# A nanobody against an aldolase surface

The binder covers a patch of helices, with an adjoining strand and loop residues, on 2,4-dihydroxyhept-2-ene-1,7-dioic acid aldolase from Betaproteobacteria. Every structure and binding change here is a computer prediction, not an experimental observation.

Target: MPVSQYPQHSSVTLPNADKVLYKLSKHFALKVPVEFDDSNSRVQFPAGNCEIQREGDLLRLQCSADSKEKLAQVIRIVDHHLALMARNPELRISWTDA

Starting nanobody: EVQLLESGGGLVQAGDSLRLSCAASGRGFSSADIGWFRQAPGKEREFVAAISWDGGSTYYADSVKGRFTISRDNAKNTVYLQMNSLKPEDTAIYYCAADKDGLFLGSGKPEDYDYWGQGTQVTVSS

Here is the predicted structure of the unmutated complex.
């Protein structure tokens, strides 16, 4: 059963988002549980989780954790690795509470 | 892969300060969280401090809080451990270690770290 969760959401349009999603998912799967296909990725980090859904070049990201501090940690990991996989160190995406 | 080399160890007296360096070579330093661990004779490796890949988060074992400061200089691919007010119980071999993807968030568990340096001896006499 779910415990109280703190969610945040984001979306971003990226060139070659299919390749970015694949690289991101496969990278995380080396260390943490990940279930993914061409359009979806569910990642279970030690601090929380993140679900990513792709529609063409649009990625929708939904992350959650059982504390605000852990949620911030999940988001930091996702932001960093998304920028790396997109090969765009200037990439900035905005996160909003649900 | 990242390769790590510690330096700056030595023999000092209680109350002295010492700065350890962890120099990184190879790929992946800019994405890695870096931790310091230490191992005294007959004991298991224990966590000392860690710093996130961007330097934005630091983590400390309770036994060193307020005395040790971890920092990083990504332009020089180096992490530092400033050790102040040293005590004889700080005597150990000090290791730096890398969590190459930053997934474990300054973890105190050695198994969460992918790469390890060879260690540098710190000896604190009373």
């Amino acid at each position: 059963m779910p415990v109280s969760q703190y969610p945040q959401h984001s979306s971003v349009t990226l060139p070659n988002a299919d390749k970015v999603l694949y690289k991101l998912s496969k990278h995380f799967a080396l260390k943490v549980p990940v279930e993914f296909d061409d359009s979806n990725s569910r990642v279970q980090f030690p601090a929380g989780n993140c679900e990513i859904q792709r529609e063409g070049d649009l990625l929708r990201l939904q992350c959650s954790a059982d504390s605000k501090e852990k949620l911030a940690q999940v988001i930091r990991i996702v932001d960093h690795h998304l920028a790396l996989m997109a090969r765009n160190p200037e990439l900035r995406i905005s996160w909003t509470d649900a | 892969e990242v390769q790590l080399l510690e330096s700056g160890g030595g023999l000092v007296q209680a109350g002295d300060s010492l700065r350890l360096s962890c120099a990184a070579s190879g790929r992946g330093f800019s994405s890695a969280d870096i931790g310091w661990f230490r191992q005294a004779p007959g004991k298991e490796r224990e966590f000392v401090a860690a710093i996130s890949w961007d330097g934005g988060s630091t983590y400390y074992a309770d036994s060193v809080k307020g005395r040790f400061t971890i920092s990083r200089d990504n332009a020089k691919n180096t992490v530092y451990l400033q050790m102040n007010s040293l005590k004889p119980e700080d005597t150990a071999i000090y290791y730096c270690a890398a969590d190459k993807d930053g997934l474990f968030l300054g973890s105190g568990k050695p198994e969460d770290y992918d790469y390890w340096g060879q260690g540098t001896q710190v000896t604190v006499s009373s």

Numbering runs sequentially along each chain rather than by an antibody scheme. Mutations are always in the binder, and each variant is compared with the template, the best design so far.

Initially, the binder's CDR1 and CDR2 meet target His80. Its CDR3 reaches target His27, Phe28, Lys31, Gln73, Ile77 and His81 in the helices, Phe45 in a strand and Pro46 in a loop.

## 1. D101E

Q: What consequence does D101E have for predicted binding?

A: It weakens. In CDR3, Asp101 rests against and hydrogen-bonds to target His27, with a backbone hydrogen bond to His81. Glutamate keeps the charge but is longer, which may spoil the fit; the variant cannot be reliably placed.

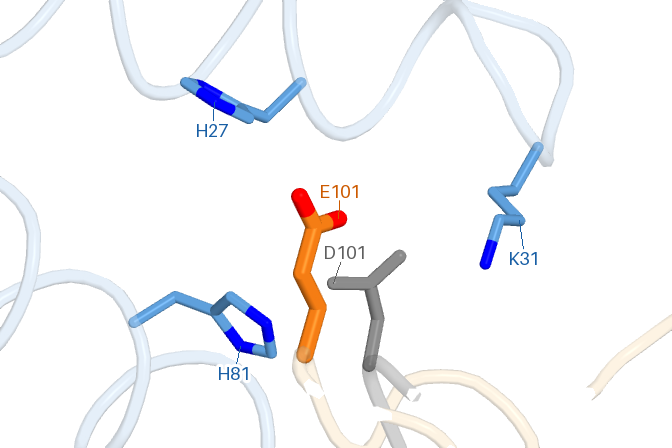
D101E near target His27, Lys31 and His81, with the old side chain gray, the new one orange and target residues blue. The close-ups each come from a single predicted structure, whose polar contacts are dashed; only those that persist from model to model count as bonds in the text.

## 2. F104L

Q: What does F104L do to complex formation?

A: Complex formation is predicted to be favoured. Phe104 in CDR3 lies against target Pro46, while the smaller, more flexible leucine also meets Lys31. Binder Trp53 gains target Arg76 and Ile77, and binder Ser57 gains Gln73. These gains apparently outweigh losing the Asp101 hydrogen bond to target His27 and the Leu103 contact with target Phe45. This variant becomes the template.

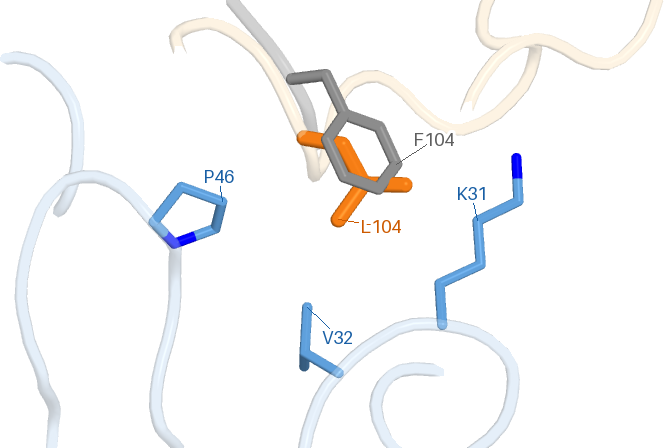
F104L beside target Lys31, Val32 and Pro46.

## 3. G56Y and L103N

Q: Is the binder expected to bind better with G56Y and L103N?

A: No, far worse. The backbone of Gly56 in CDR2 hydrogen-bonds to target Arg76, and Leu103 in CDR3 nestles against target Phe28, Lys31 and His81. No dependable complex emerges. Either a bulky ring replacing glycine or a polar amide replacing leucine could be responsible.

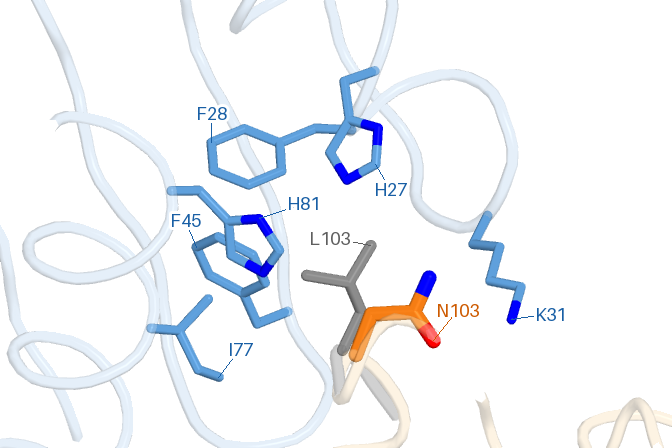
L103N, laid onto the template's pose, near target Phe28, Lys31 and His81.

## 4. L103I

Q: How does L103I affect modelled binding?

A: Binding becomes weaker. Isoleucine keeps target Phe28 and Lys31, trading His81 for His27, Val32 and Phe45. Elsewhere, binder Ser57 stops leaning on target Gln73, and binder Asp101 on Lys31, although binder Lys100 no longer sits near that like-charged lysine. These mixed changes do not clearly explain the decline.

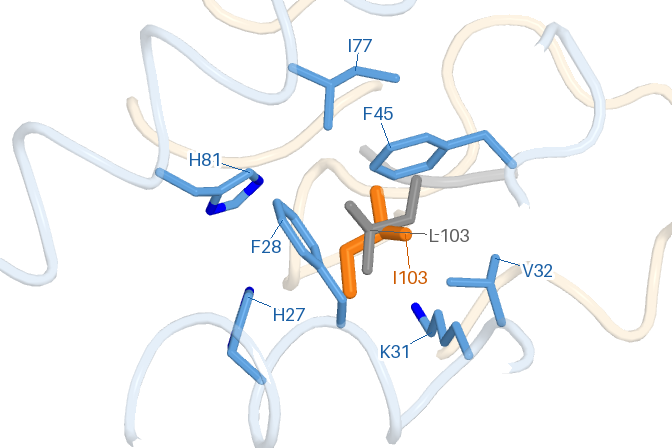
L103I among target His27, Phe28, Lys31, Val32 and Phe45.

## 5. D112N

Q: What outcome should we predict for D112N?

A: Complex formation is predicted to be strongly disfavoured. Asp112 in CDR3 has no lasting target contact, yet neutralizing it leaves the binding position uncertain. Contacts offer no explanation, though the charge might support the loop's shape.

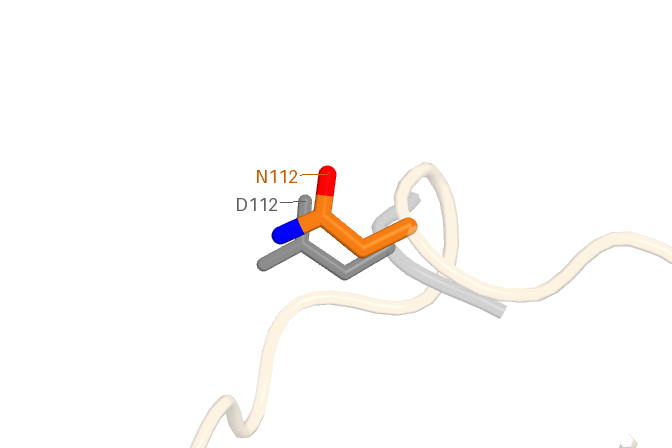
D112N, with no target residue close enough to draw.

## 6. S31T and D112N

Q: Do S31T and D112N together improve predicted binding?

A: No, it is worse. Ser31 in CDR1 only grazes target His80, and threonine adds a methyl group there. Again the placement is unreliable. The decline is smaller than with D112N alone, for no visible reason.

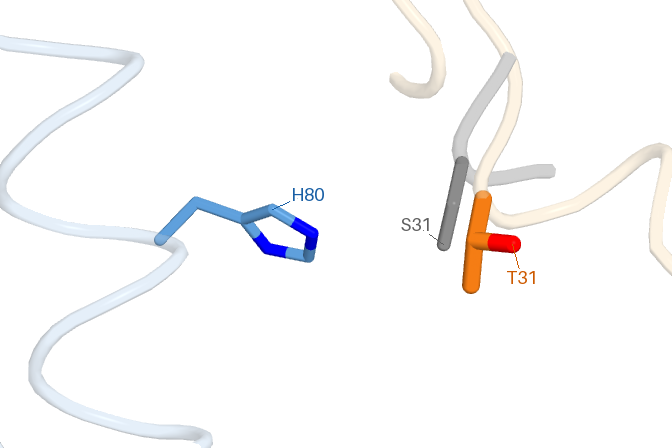
S31T beside target His80.

## 7. S31T and L103I

Q: What follows for computed binding from S31T with L103I?

A: It becomes weaker. Thr31 brushes target His80 as lightly as serine does. Ile103 holds target Phe28 and Lys31 but gives up His81, and binder Lys100 is no longer close to Lys31. L103I alone also loses ground, so threonine provides no evident rescue.

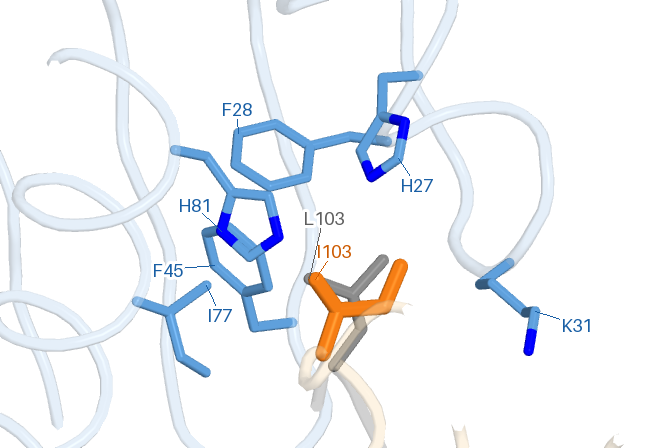
L103I near target Phe28, Lys31 and His81.

## 8. D54W and D114Q

Q: How do D54W and D114Q bear on complex formation?

A: It is predicted to be strongly disfavoured. Asp54 in CDR2 forms a salt bridge with target Arg76, and Asp114 in CDR3 with target Lys31. Both charges disappear, a large indole arrives, and no trustworthy arrangement results. This pair cannot apportion the blame.

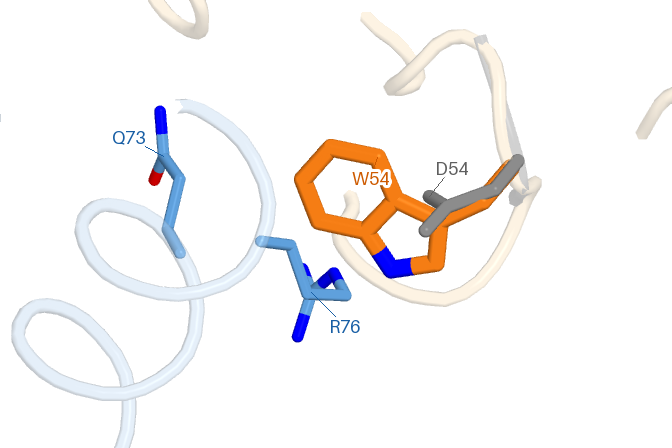
D54W, laid onto the template's pose, near target Gln73 and Arg76.

## 9. L103N and D114G

Q: Should the binder bind better with L103N and D114G?

A: No, predicted binding is far worse. Position 103 turns polar where it meets target Phe28, while position 114 loses the side chain that pairs with target Lys31. The complex is left unresolved. Both failed variants containing Asn103 carry another mutation, so asparagine remains only a suspect.

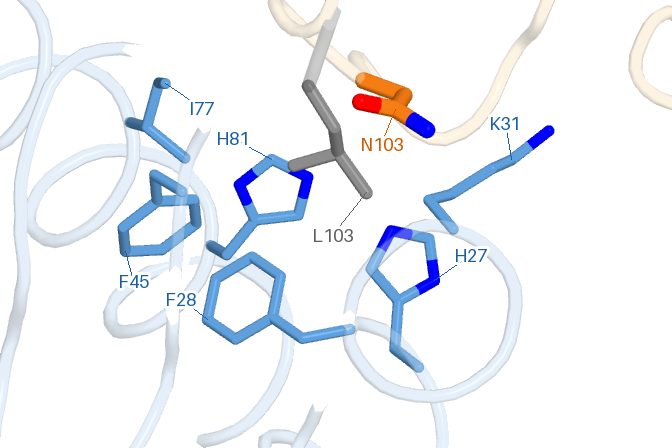
L103N near target Phe28, Lys31 and Phe45.

## 10. L103F

Q: What consequence does L103F have for expected binding?

A: Essentially none. Phenylalanine retains target Phe28, Lys31 and His81 and adds His27, Val32, Phe45 and Ile77. This largely hydrophobic site evidently has room for a ring, but broader contact brings no clear gain. The template keeps leucine.

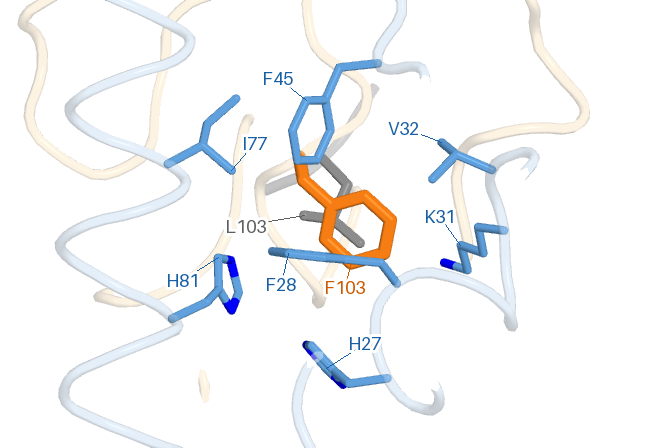
L103F among target His27, Phe28, Val32, Phe45 and Ile77.

## 11. S57H

Q: What happens to complex formation with S57H?

A: It is predicted to be heavily disfavoured. Ser57 in CDR2 sits against target Gln73 and hydrogen-bonds to Arg76. Histidine's ring may be too large to take over from that small hydroxyl, and the variant finds no convincing position.

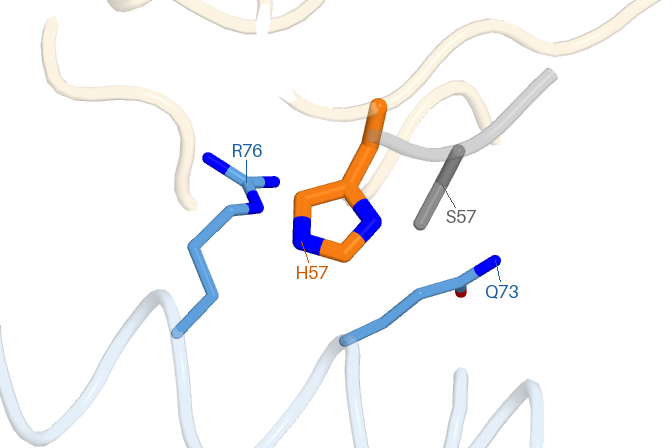
S57H beside target Gln73 and Arg76.

## 12. D99N

Q: Is modelled binding better with D99N?

A: No, worse. Asp99 in CDR3 makes a salt bridge with target Lys31, which neutral asparagine merely skims. Binder Leu105 gains target Pro46 and Ile77, while binder Ser57 loses its packing on Gln73, and Asp101 on Lys31. Binder Lys100 also parts from Lys31. Since the shape hardly changes, the missing charge is the likely cause.

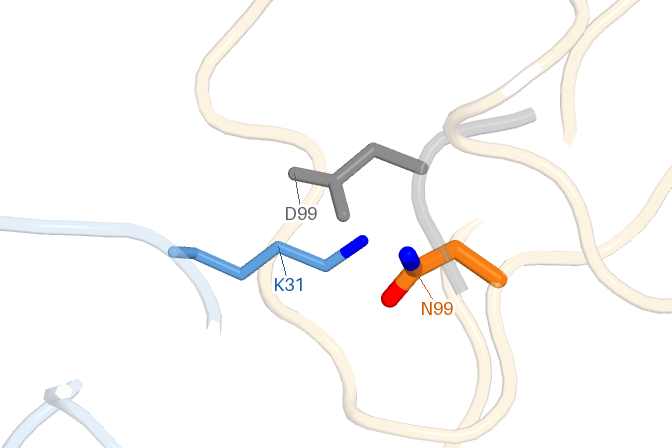
D99N beside target Lys31.

## 13. L103Y and S107F

Q: What do L103Y and S107F do to predicted binding?

A: It becomes much weaker. Leu103 lies against target Phe28, Lys31 and His81, while Ser107 in CDR3 scarcely reaches target Pro46. The variant cannot be placed with assurance. Because phenylalanine fits at 103, tyrosine's hydroxyl or the new bulk at 107 is a likelier culprit than the ring at 103.

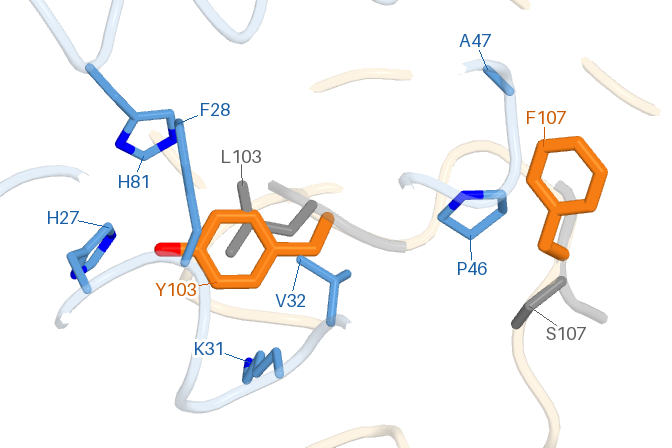
L103Y and S107F, laid onto the template's pose, near target Phe28, Lys31 and Pro46.

## 14. D101N and L104A

Q: What is the forecast for complex formation with D101N and L104A?

A: It is predicted to be strongly disfavoured. In this template, Asp101 rests on and forms a salt bridge with target Lys31, and its backbone bonds to His81. Leu104 covers target Lys31 and Pro46. Losing charge, hydrophobic cover or both may explain why no reliable complex appears.

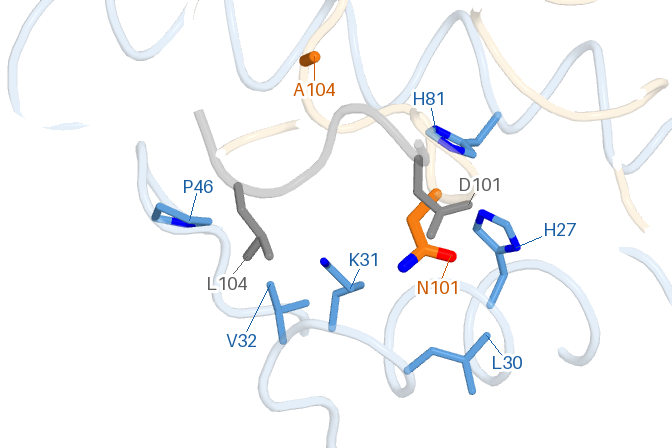
D101N and L104A near target His27, Lys31, Pro46 and His81.

## 15. Y59T and D99W

Q: Is better binding predicted with Y59T and D99W?

A: No, far worse. Tyr59 in CDR2 lies against and hydrogen-bonds to target Gln73, which threonine may be too short to reach. Tryptophan cannot replace Asp99's salt bridge with target Lys31. The placement is doubtful, and the two effects cannot be separated.

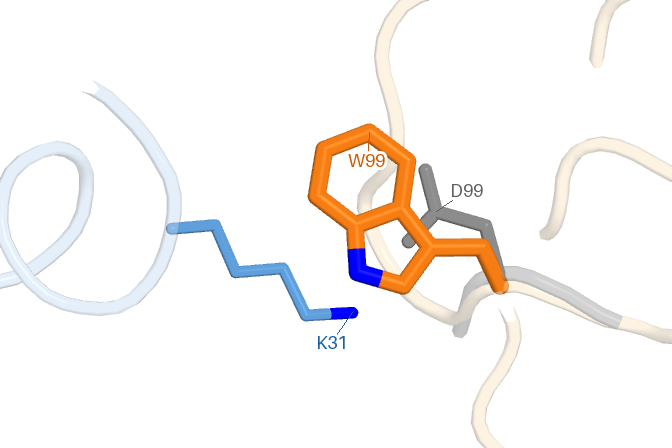
D99W, laid onto the template's pose, near target Lys31.

## 16. L103I and D114Q

Q: What consequence do L103I and D114Q have for computed binding?

A: It becomes much stronger. Ile103 trades target His81 for His27, Val32 and Phe45, keeping Phe28 and Lys31. Gln114 gives up the salt bridge and only brushes target Lys31.

New hydrogen bonds join binder Ser52 to target Arg76 and, through the backbone, binder Asp101 to His27 and binder Gly102 to His81. Binder Ser57 loses its packing on target Gln73, and Tyr59 its hydrogen bond there, while binder Lys100 is no longer near Lys31.

L103I alone is unfavourable, so D114Q makes the difference alongside it, perhaps by letting CDR3 settle differently. D114Q is never tested alone. Both mutations enter the template.

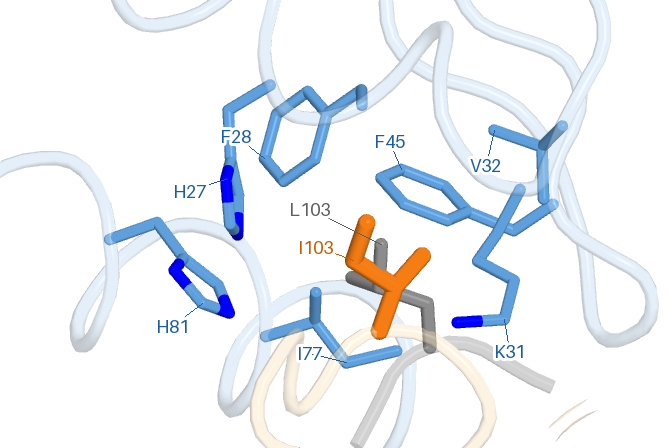
L103I against target His27, Phe28, Lys31, Val32 and Phe45.

## 17. S57T and L104V

Q: How does complex formation respond to S57T and L104V?

A: It is predicted to be strongly disfavoured. Thr57 preserves the hydrogen bond to target Arg76, while the shorter Val104 keeps target Pro46 but loses Lys31. Binder Asp112 swaps packing on Lys31 for a salt bridge. The hydrogen bonds from binder Ser52 and Gly102 vanish, suggesting that either branched side chain may unsettle its neighbours.

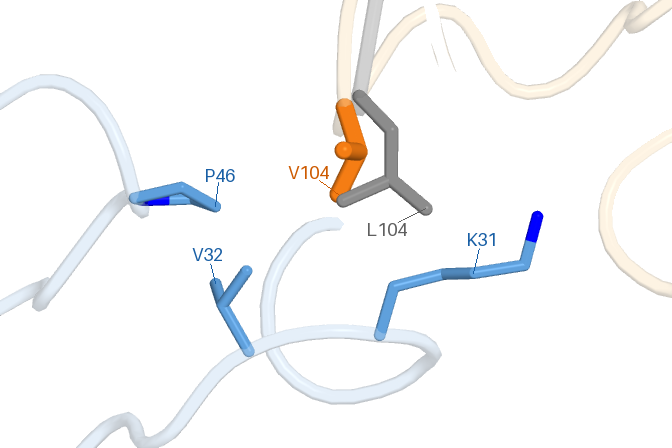
L104V near target Lys31, Val32 and Pro46.

## 18. D54Q

Q: Does D54Q give better modelled binding?

A: No, far worse. Neutral glutamine cannot reproduce Asp54's salt bridge with target Arg76, and no credible complex is found. Together with the D54W variant, this suggests that the charge matters here.

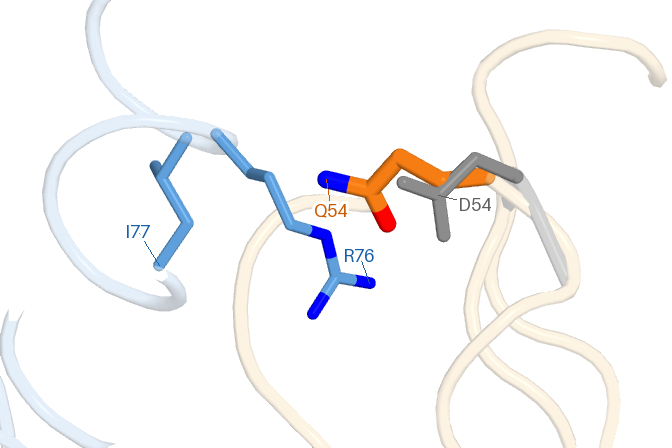
D54Q, laid onto the template's pose, near target Arg76 and Ile77.

## What this target wants

The best design is variant 16, carrying L103I, F104L and D114Q. Its interface is modelled with confidence, and it is predicted to bind far better than the start.

Final nanobody: EVQLLESGGGLVQAGDSLRLSCAASGRGFSSADIGWFRQAPGKEREFVAAISWDGGSTYYADSVKGRFTISRDNAKNTVYLQMNSLKPEDTAIYYCAADKDGILLGSGKPEDYQYWGQGTQVTVSS

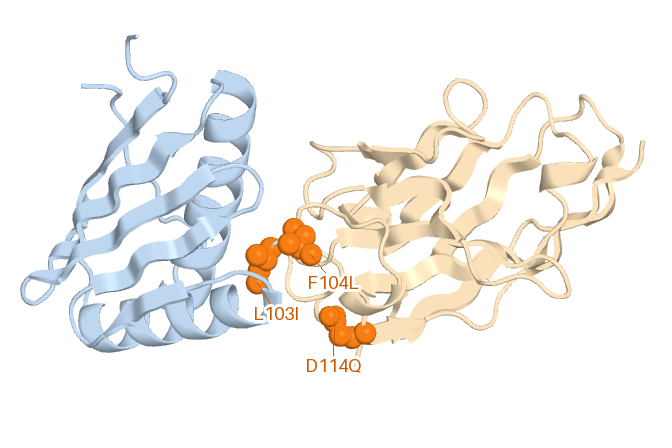
The final complex, with the target pale blue, the binder pale orange and side chains that differ from the start as orange spheres.

The predictions favour short acidic side chains facing the target's positive charges: binder Asp54 at Arg76, and binder Asp99 and Asp101 at Lys31. Small hydroxyls on binder Ser52 and Ser57 also engage Arg76, while the backbone at binder Asp101 and Gly102 bonds to target His27 and His81.

Hydrophobic side chains carry much of the rest. Binder Ile103 fills the site around target Phe28, Val32 and Phe45, and Leu104 spans target Lys31 and Pro46. Binder Leu105 on target Gln73 and Ile77, and Trp53 on target His80, complete the patch, though neither is mutated.

The predictions argue against neutralizing binder Asp54, Asp99 or Asp112, lengthening Asp101 or putting a ring at 57. More tentatively, they discourage a polar residue at 103 or anything smaller than leucine at 104. Not every salt bridge needs keeping: alongside Ile103, they favour neutral Gln114.